# Minibinder design review: STN1

The target was CST complex subunit STN1 from Brassicaceae.

Target sequence: MDRSLQSTHAKLVARDIQRLTQSPTESNSFSLLGGACVSRVEIVGTIVSRDLTPKFLKFGVDDGTGCVTCVMWLNQLTSSYFSRWDPATILLLASAARKQAAQIRIGAVARVRGRVGSYRGVMQITANVAVAERDPNAEILHWLECLKLGQSCYRVRIQS

Starting binder sequence: NEERRRFVIRMKSFERRNEPISVERLENFDAEVLEQAIEIVQGQGRRAERLFSSARSDEDIEDYEFVEEQIELILARLRELLERARRR

Predicted structure:
């Protein structure tokens, strides 16, 4: 396999996200059923739920194979995590997050890239990028691409 | 029912339809990939049937009919792509 899952976003469907297991040796990494390590993912699906607070935008993405909770943090200006960063960089991050959050509306198709994580036993994505897709075929194309990659890159097995 | 609502929302997204379209990109996939995609959508149809099996209100029945119609349109598109892939 020539493709590195660690240096790019792995294209997955929601069912794959829900089936990830935490790596026993790397706390930031998860394993697919074929053994591939995954930390950054890309999913495409329909926004089916939305919860906006001052700290975050939480939204559900359903692509027909399952539903994954995505979280986009909005607290760059007030978070202690960013307090040591360059102020201009923090402002850019906050502006970008707010522009993206405006596109996340129930019924829209969204492309979400981010890191997978487990929160209280539930897999979710901390979104770095979330954009609305304008192509009505985007979800179907994503399924097809994921299936193609699963054959050639991930060796994902569908177990009954 | 929240899962019924999610299903309807999602199927409405497929009805949204601003064309200009990546149709040519859809033709880049081989038959085996398209067969698996058809199985995924057929599974969505079975899930819809289960979720709506107890539907009694006019609204829920109309929602189920809408969902089934969208699933059949998606399947028809995938089957057309599959036929093309089998020819080359």
């Amino acid at each position: 396999m020539d493709r590195s899952l660690q240096s790019t976003h792995a294209k997955l469907v929601a069912r794959d996200i829900q089936r990830l297991t935490q790596s026993p040796t790397e706390s930031n990494s998860f394993s697919l059923l074929g053994g591939a390590c995954v930390s950054r993912v890309e999913i495409v699906g329909t926004i089916v739920s939305r919860d906006l607070t001052p700290k975050f935008l939480k939204f559900g993405v359903d692509d027909g194979t399952g539903c994954v909770t995505c979280v986009m943090w909005l607290n760059q200006l007030t978070s202690s995590y960013f307090s040591r960063w360059d102020p201009a960089t923090i402002l850019l991050l906050a502006s970008a997050a707010r522009k993206q959050a405006a596109q996340i509306r129930i019924g829209a198709v969204a492309r979400v890239r981010g890191r997978v994580g487990s929160y209280r036993g539930v897999m979710q994505i901390t979104a770095n990028v979330a954009v609305a897709e304008r192509d009505p075929n985007a979800e179907i194309l994503h399924w097809l691409e994921c299936l193609k990659l699963g054959q050639s890159c991930y060796r994902v097995r569908i177990q009954s | 029912n929240e899962e019924r609502r999610r299903f309807v929302i999602r199927m409405k997204s497929f009805e949204r339809r601003n064309e200009p379209i990546s149709v040519e990109r859809l033709e880049n996939f081989d038959a085996e990939v398209l067969e698996q995609a058809i199985e995924i959508v057929q599974g969505q149809g079975r899930r819809a049937e289960r979720l709506f099996s107890s539907a009694r209100s006019d609204e829920d029945i109309e929602d189920y009919e809408f969902v089934e119609e969208q699933i059949e349109l998606i399947l028809a598109r995938l089957r057309e792509l599959l036929e093309r892939a089998r020819r080359r």

All structures and binding effects described here were predicted by computation, not measured.

## 1. S13D

S13D — predicted call: far worse than the starting design, the first reference. In helix 1, binder Ser13 had hydrogen-bonded to target Thr46 and rested against it. Aspartate lost both interactions and brought a negative charge close to target Glu139, so a missing bond and added repulsion probably shared the blame.

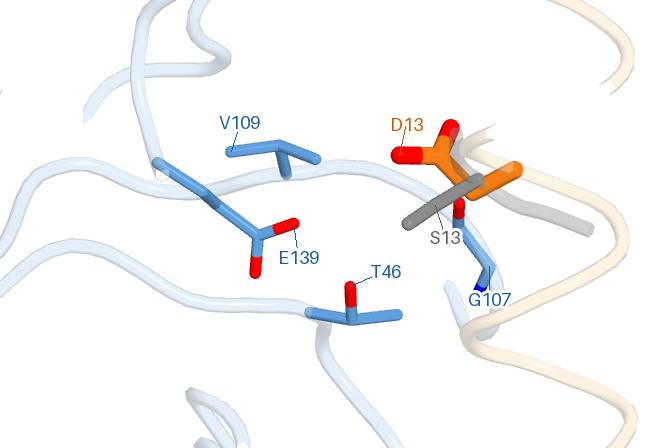
S13D is shown with the old side chain in gray, the new one in orange, and target Thr46, Gly107, Val109 and Glu139 in blue. Each close-up shows one of several predicted models, with close polar atoms joined by dashes; only those that persist from model to model count as bonds in the text.

## 2. N18V

With N18V in the binder, predicted affinity fell. Neither asparagine nor valine at this helix 1 position kept a consistent contact with the target, so the interface offered no explanation. The reference stood.

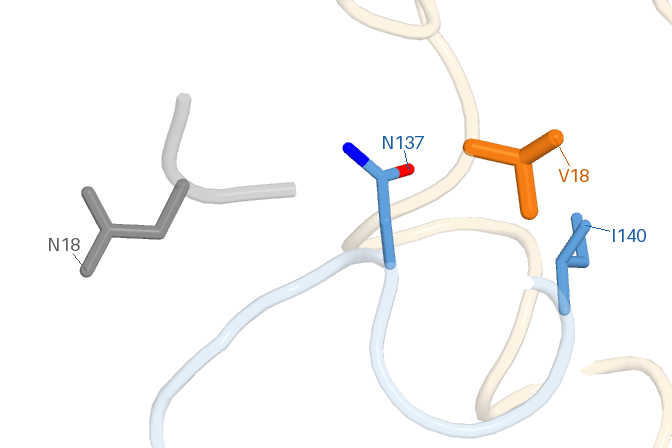
N18V is shown with target Asn137 and Ile140, the old binder overlaid on the new pose.

## 3. I74E

I74E was expected to improve binding, and it became the reference. Both side chains at this helix 3 position only grazed target Ile140. Packing against Ile140 passed from binder Phe14 to binder Leu78, suggesting a small rearrangement, but the contacts did not clearly account for the gain.

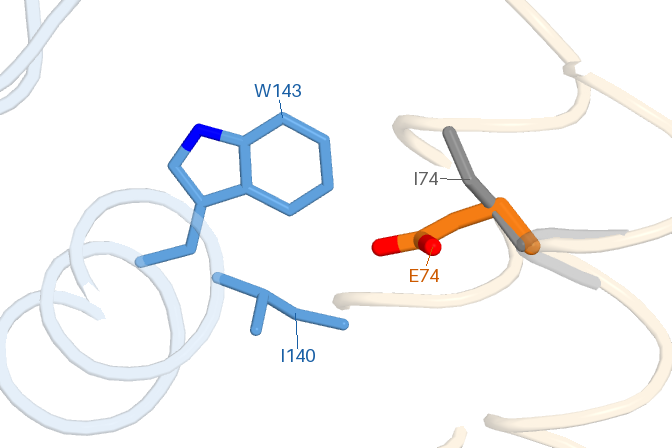
I74E is shown with target Ile140 and Trp143.

## 4. F29W + I40M + Q44M

F29W + I40M + Q44M — predicted call: better, and all three were carried forward. In the binder's loop, Trp29 added target Leu141 to the Leu144, Glu145 and Lys148 that phenylalanine had covered. In helix 2, Met40 kept target Thr65 and Trp143 but released Leu147, while Met44 touched Trp143 as well as Gly64.

Binder Arg47 also gained a salt bridge to target Asp62 and a hydrogen bond to the Gly64 backbone, although hydrogen bonds to target Asp63 and Gln151 disappeared. Flexible, nonpolar methionines plausibly suited the Trp143 ring, but no single mutation could be credited.

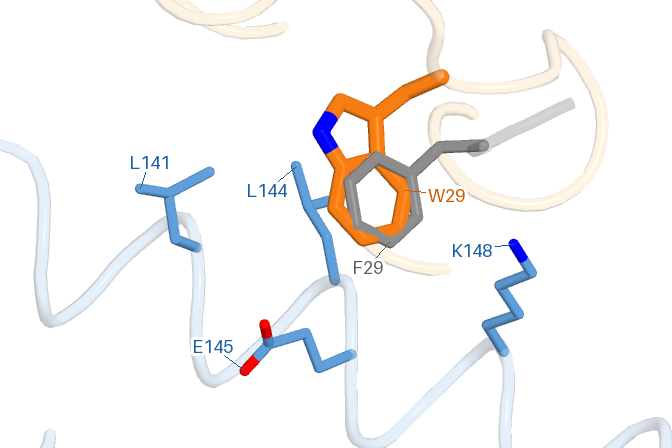
F29W is shown with target Leu141, Leu144, Glu145 and Lys148.

## 5. F7Y + A37D

When F7Y + A37D went into the binder, predicted affinity dropped sharply, and the candidate was discarded. Binder Phe7, in helix 1, had brushed target Asp62 and Gly64; binder Ala37, in helix 2, had brushed target Leu144 and Leu147. The mutated complex could not be modelled reliably. Forcing a charge against two leucines was a plausible cause, though the tyrosine could not be excluded.

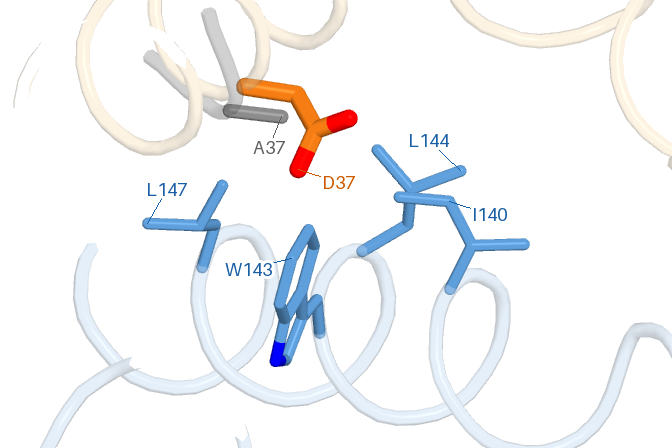
A37D is shown with target Ile140, Trp143, Leu144 and Leu147.

## 6. Q36K

Q36K was expected to leave binding about as it was, so the reference stayed. In helix 2, lysine kept glutamine's contact with target Leu147 but lost Gln151. Elsewhere, binder Arg10 regained target Asp63, while binder Arg17 lost its salt bridge to target Glu139. Position 36 seemed tolerant, perhaps because either side chain could lay its carbon stem against the leucine.

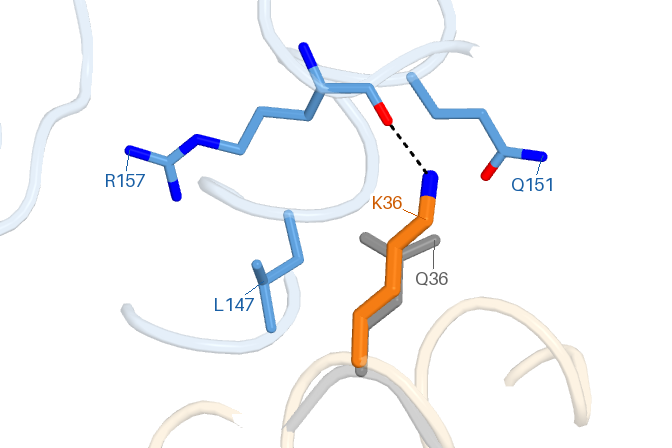
Q36K is shown with target Leu147, Gln151 and Arg157.

## 7. V41L + R47S + R77V

V41L + R47S + R77V — predicted call: worse, and none was kept. In helix 2, binder Leu41 met target Trp143 just as valine had. Ser47, however, lost all of arginine's contacts: the salt bridge to target Asp62, the bond to the Gly64 backbone, and packing against Thr65 and Gly66. In helix 3, binder Val77 gave up a hydrogen bond to target Asn137. Removing the two long, polar side chains probably mattered most, though neither was tested alone.

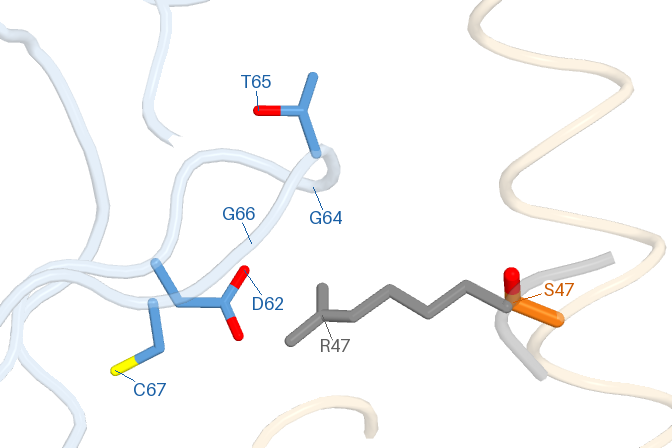
R47S is shown with target Asp62, Gly64, Thr65, Gly66 and Cys67.

## 8. F7M + W29F + Q36E

With F7M + W29F + Q36E in the binder, predicted affinity held, and the reference was unchanged. Binder Met7 lost phenylalanine's faint contacts, and Phe29 let go of target Leu141. Binder Glu36 stayed against target Leu147 and hydrogen-bonded to Gln151. Binder Arg47 also lost its salt bridge to target Asp62, suggesting that this bridge was dispensable or that other changes offset it.

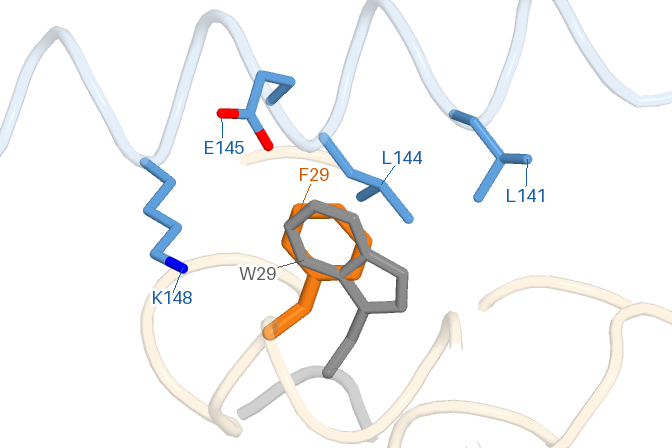
W29F is shown with target Leu141, Leu144, Glu145 and Lys148.

## 9. I9Y + E32L

I9Y + E32L was expected to weaken binding and was set aside. In helix 1, binder Ile9 had packed against target Val48, whereas tyrosine lay against Ile106 instead. In helix 2, binder Leu32 leaned on target Gln151, which glutamate had only skimmed. The bulky ring may have fitted poorly, or leucine may have been a poor partner for a polar amide; the pair could not be separated.

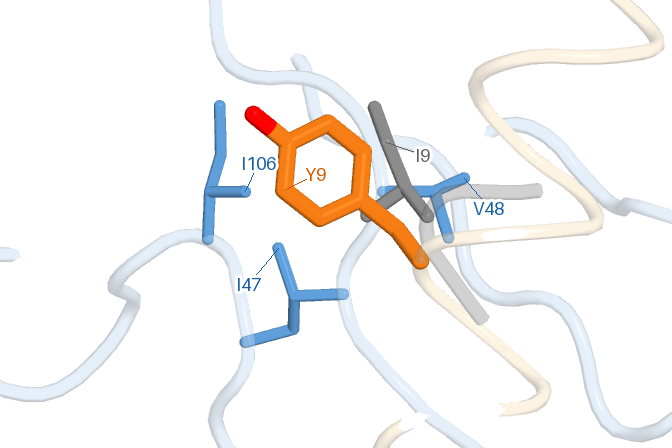
I9Y is shown with target Ile47, Val48 and Ile106.

## 10. M44V

M44V — predicted call: no real difference, so methionine stayed. Valine in the binder's helix 2 touched the same target Gly64 and Trp143, although binder Leu34 slipped off target Leu144. A small nonpolar side chain apparently sufficed here.

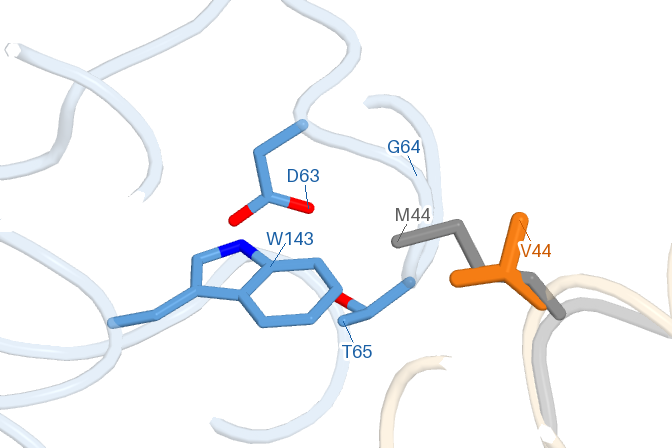
M44V is shown with target Asp63, Gly64, Thr65 and Trp143.

## 11. I21V

When I21V was introduced, predicted affinity held, and the reference stood. In the binder's loop, valine sat against target Pro136 as isoleucine had, so the extra carbon seemed unnecessary for that contact.

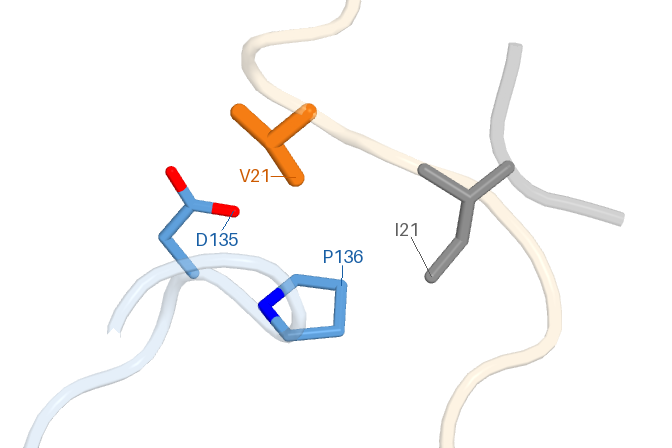
I21V is shown with target Asp135 and Pro136, the old binder overlaid on the new pose.

## 12. V33A + M44R

V33A + M44R was expected to weaken binding severely and was rejected. In helix 2, binder Val33 had packed against target Leu144 and Lys148; alanine merely grazed Leu144 and Leu147. Binder Arg44 kept target Trp143 but lost Gly64. Nearby, binder Met40 left target Thr65, and binder Arg47 lost its bonds to target Asp62 and Gly64. Reduced nonpolar packing and a charge beside the tryptophan may both have contributed.

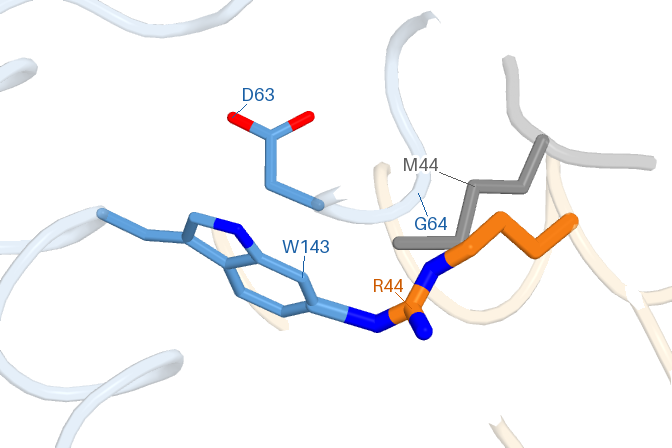
M44R is shown with target Asp63, Gly64 and Trp143.

## 13. F7V + V33N + M44F

F7V + V33N + M44F — predicted call: worse, leaving the reference in place. Binder Val7 made no lasting contact. Polar Asn33 only skimmed target Leu144, Leu147 and Gln151, while binder Phe44 kept target Gly64 but lost Trp143. As in candidate 12, positions 33 and 44 changed together, so poorer packing at either could have been responsible.

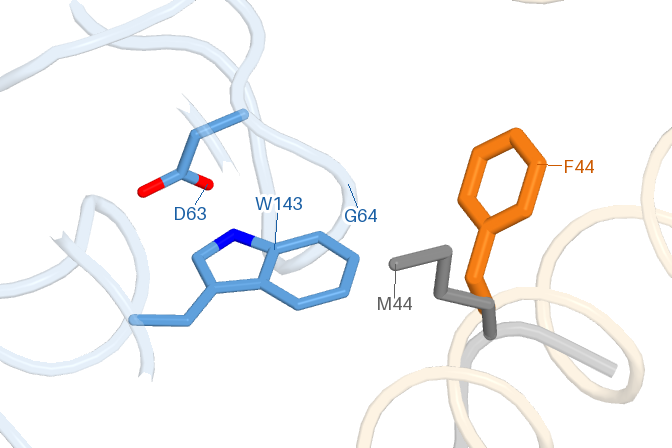
M44F is shown with target Asp63, Gly64 and Trp143.

## 14. P20G + W29F

With P20G + W29F in the binder, predicted affinity rose, and this candidate became the reference. At the end of helix 1, binder Pro20 had made no consistent contact, whereas the Gly20 backbone hydrogen-bonded to target Asn137. Binder Phe29 kept target Leu141, Leu144 and Lys148 but lost Glu145. Binder Ile21 also reached target Ile140, and binder Arg16 bonded to the backbone of target Gly107.

Removing proline's rigid ring may have let the adjoining loop settle. W29F had appeared in the neutral candidate 8, which pointed toward P20G without isolating it.

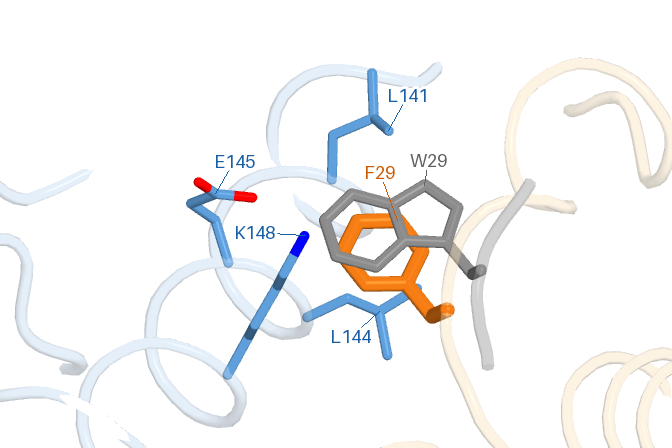
W29F is shown with target Leu141, Leu144, Glu145 and Lys148.

## 15. R6K + G20A + V33I

R6K + G20A + V33I was expected to leave binding essentially unchanged and was not adopted. Binder Lys6 rested on target Val48 as arginine had. Binder Ala20 traded the bond to target Asn137 for packing against Pro136, so that bond did not seem essential. Binder Ile33 preserved valine's contacts and added target Leu147, consistent with a preference for branched nonpolar residues there.

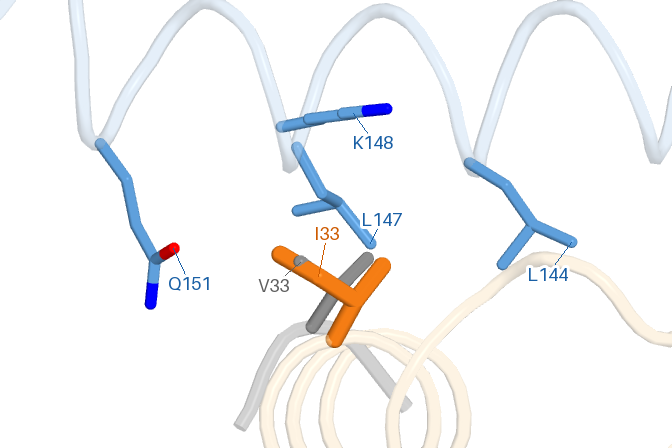
V33I is shown with target Leu144, Leu147, Lys148 and Gln151.

## 16. R6I + D30Q

R6I + D30Q — predicted call: worse, so the reference remained. Binder Ile6, in helix 1, still packed against target Val48. In the binder's loop, Gln30 just reached target Gln151, where aspartate had made no regular contact. The contacts did not explain the decline, although losing a positive charge near the target's acidic loop may have played a part.

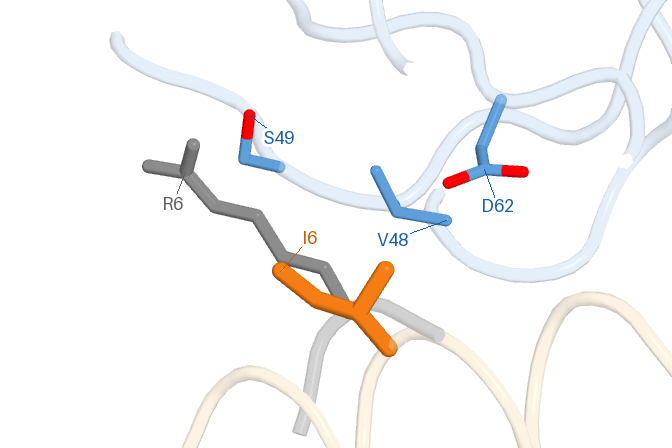
R6I is shown with target Val48, Ser49 and Asp62.

## The final design and what the predictions favored

Candidate 14 was the best overall, with a confidently modelled interface and far better predicted binding than the start. It carried P20G + I40M + Q44M + I74E, position 29 having returned to phenylalanine.

Final binder sequence: NEERRRFVIRMKSFERRNEGISVERLENFDAEVLEQAIEMVQGMGRRAERLFSSARSDEDIEDYEFVEEQIELELARLRELLERARRR

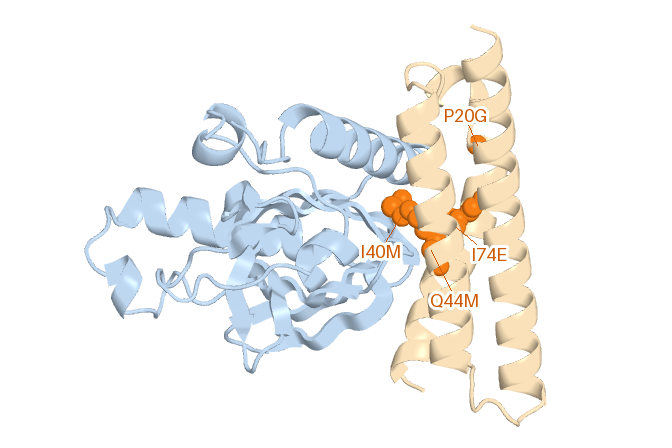
The whole final complex is shown with the target in pale blue, the binder in pale orange, and side chains that differ from the start as orange spheres.

The predictions favored nonpolar cover for the target helix running from Ile140 to Lys148. Binder Ile21, Leu26, an aromatic residue at 29, valine or isoleucine at 33, and Leu34 supplied it. Target Trp143 was met by binder Met40, Val41, and methionine or valine at 44. Binder Ile9 covered a separate patch at target Val48 and Ile106.

Around the target's acidic residues, the favored design used hydrogen-bond donors and positive charges. Binder Ser13 bonded to target Thr46, binder Arg10 and Arg17 paired with target Glu139, and binder Arg25 and Arg47 paired with target Asp135 and Asp62, respectively. Glycine or alanine suited binder position 20, while position 36 accepted either charge.

The clearest mutations to avoid were S13D and N18V, each unfavorable alone. Acid near target Glu139 was not always costly, since the favored binder Glu74 also ended up close to it. Evidence from combined mutations also argued against alanine or asparagine at binder position 33, aspartate at 37, arginine or phenylalanine at 44, tyrosine at 9, and replacing the arginines at 6, 47 and 77 with short, uncharged residues.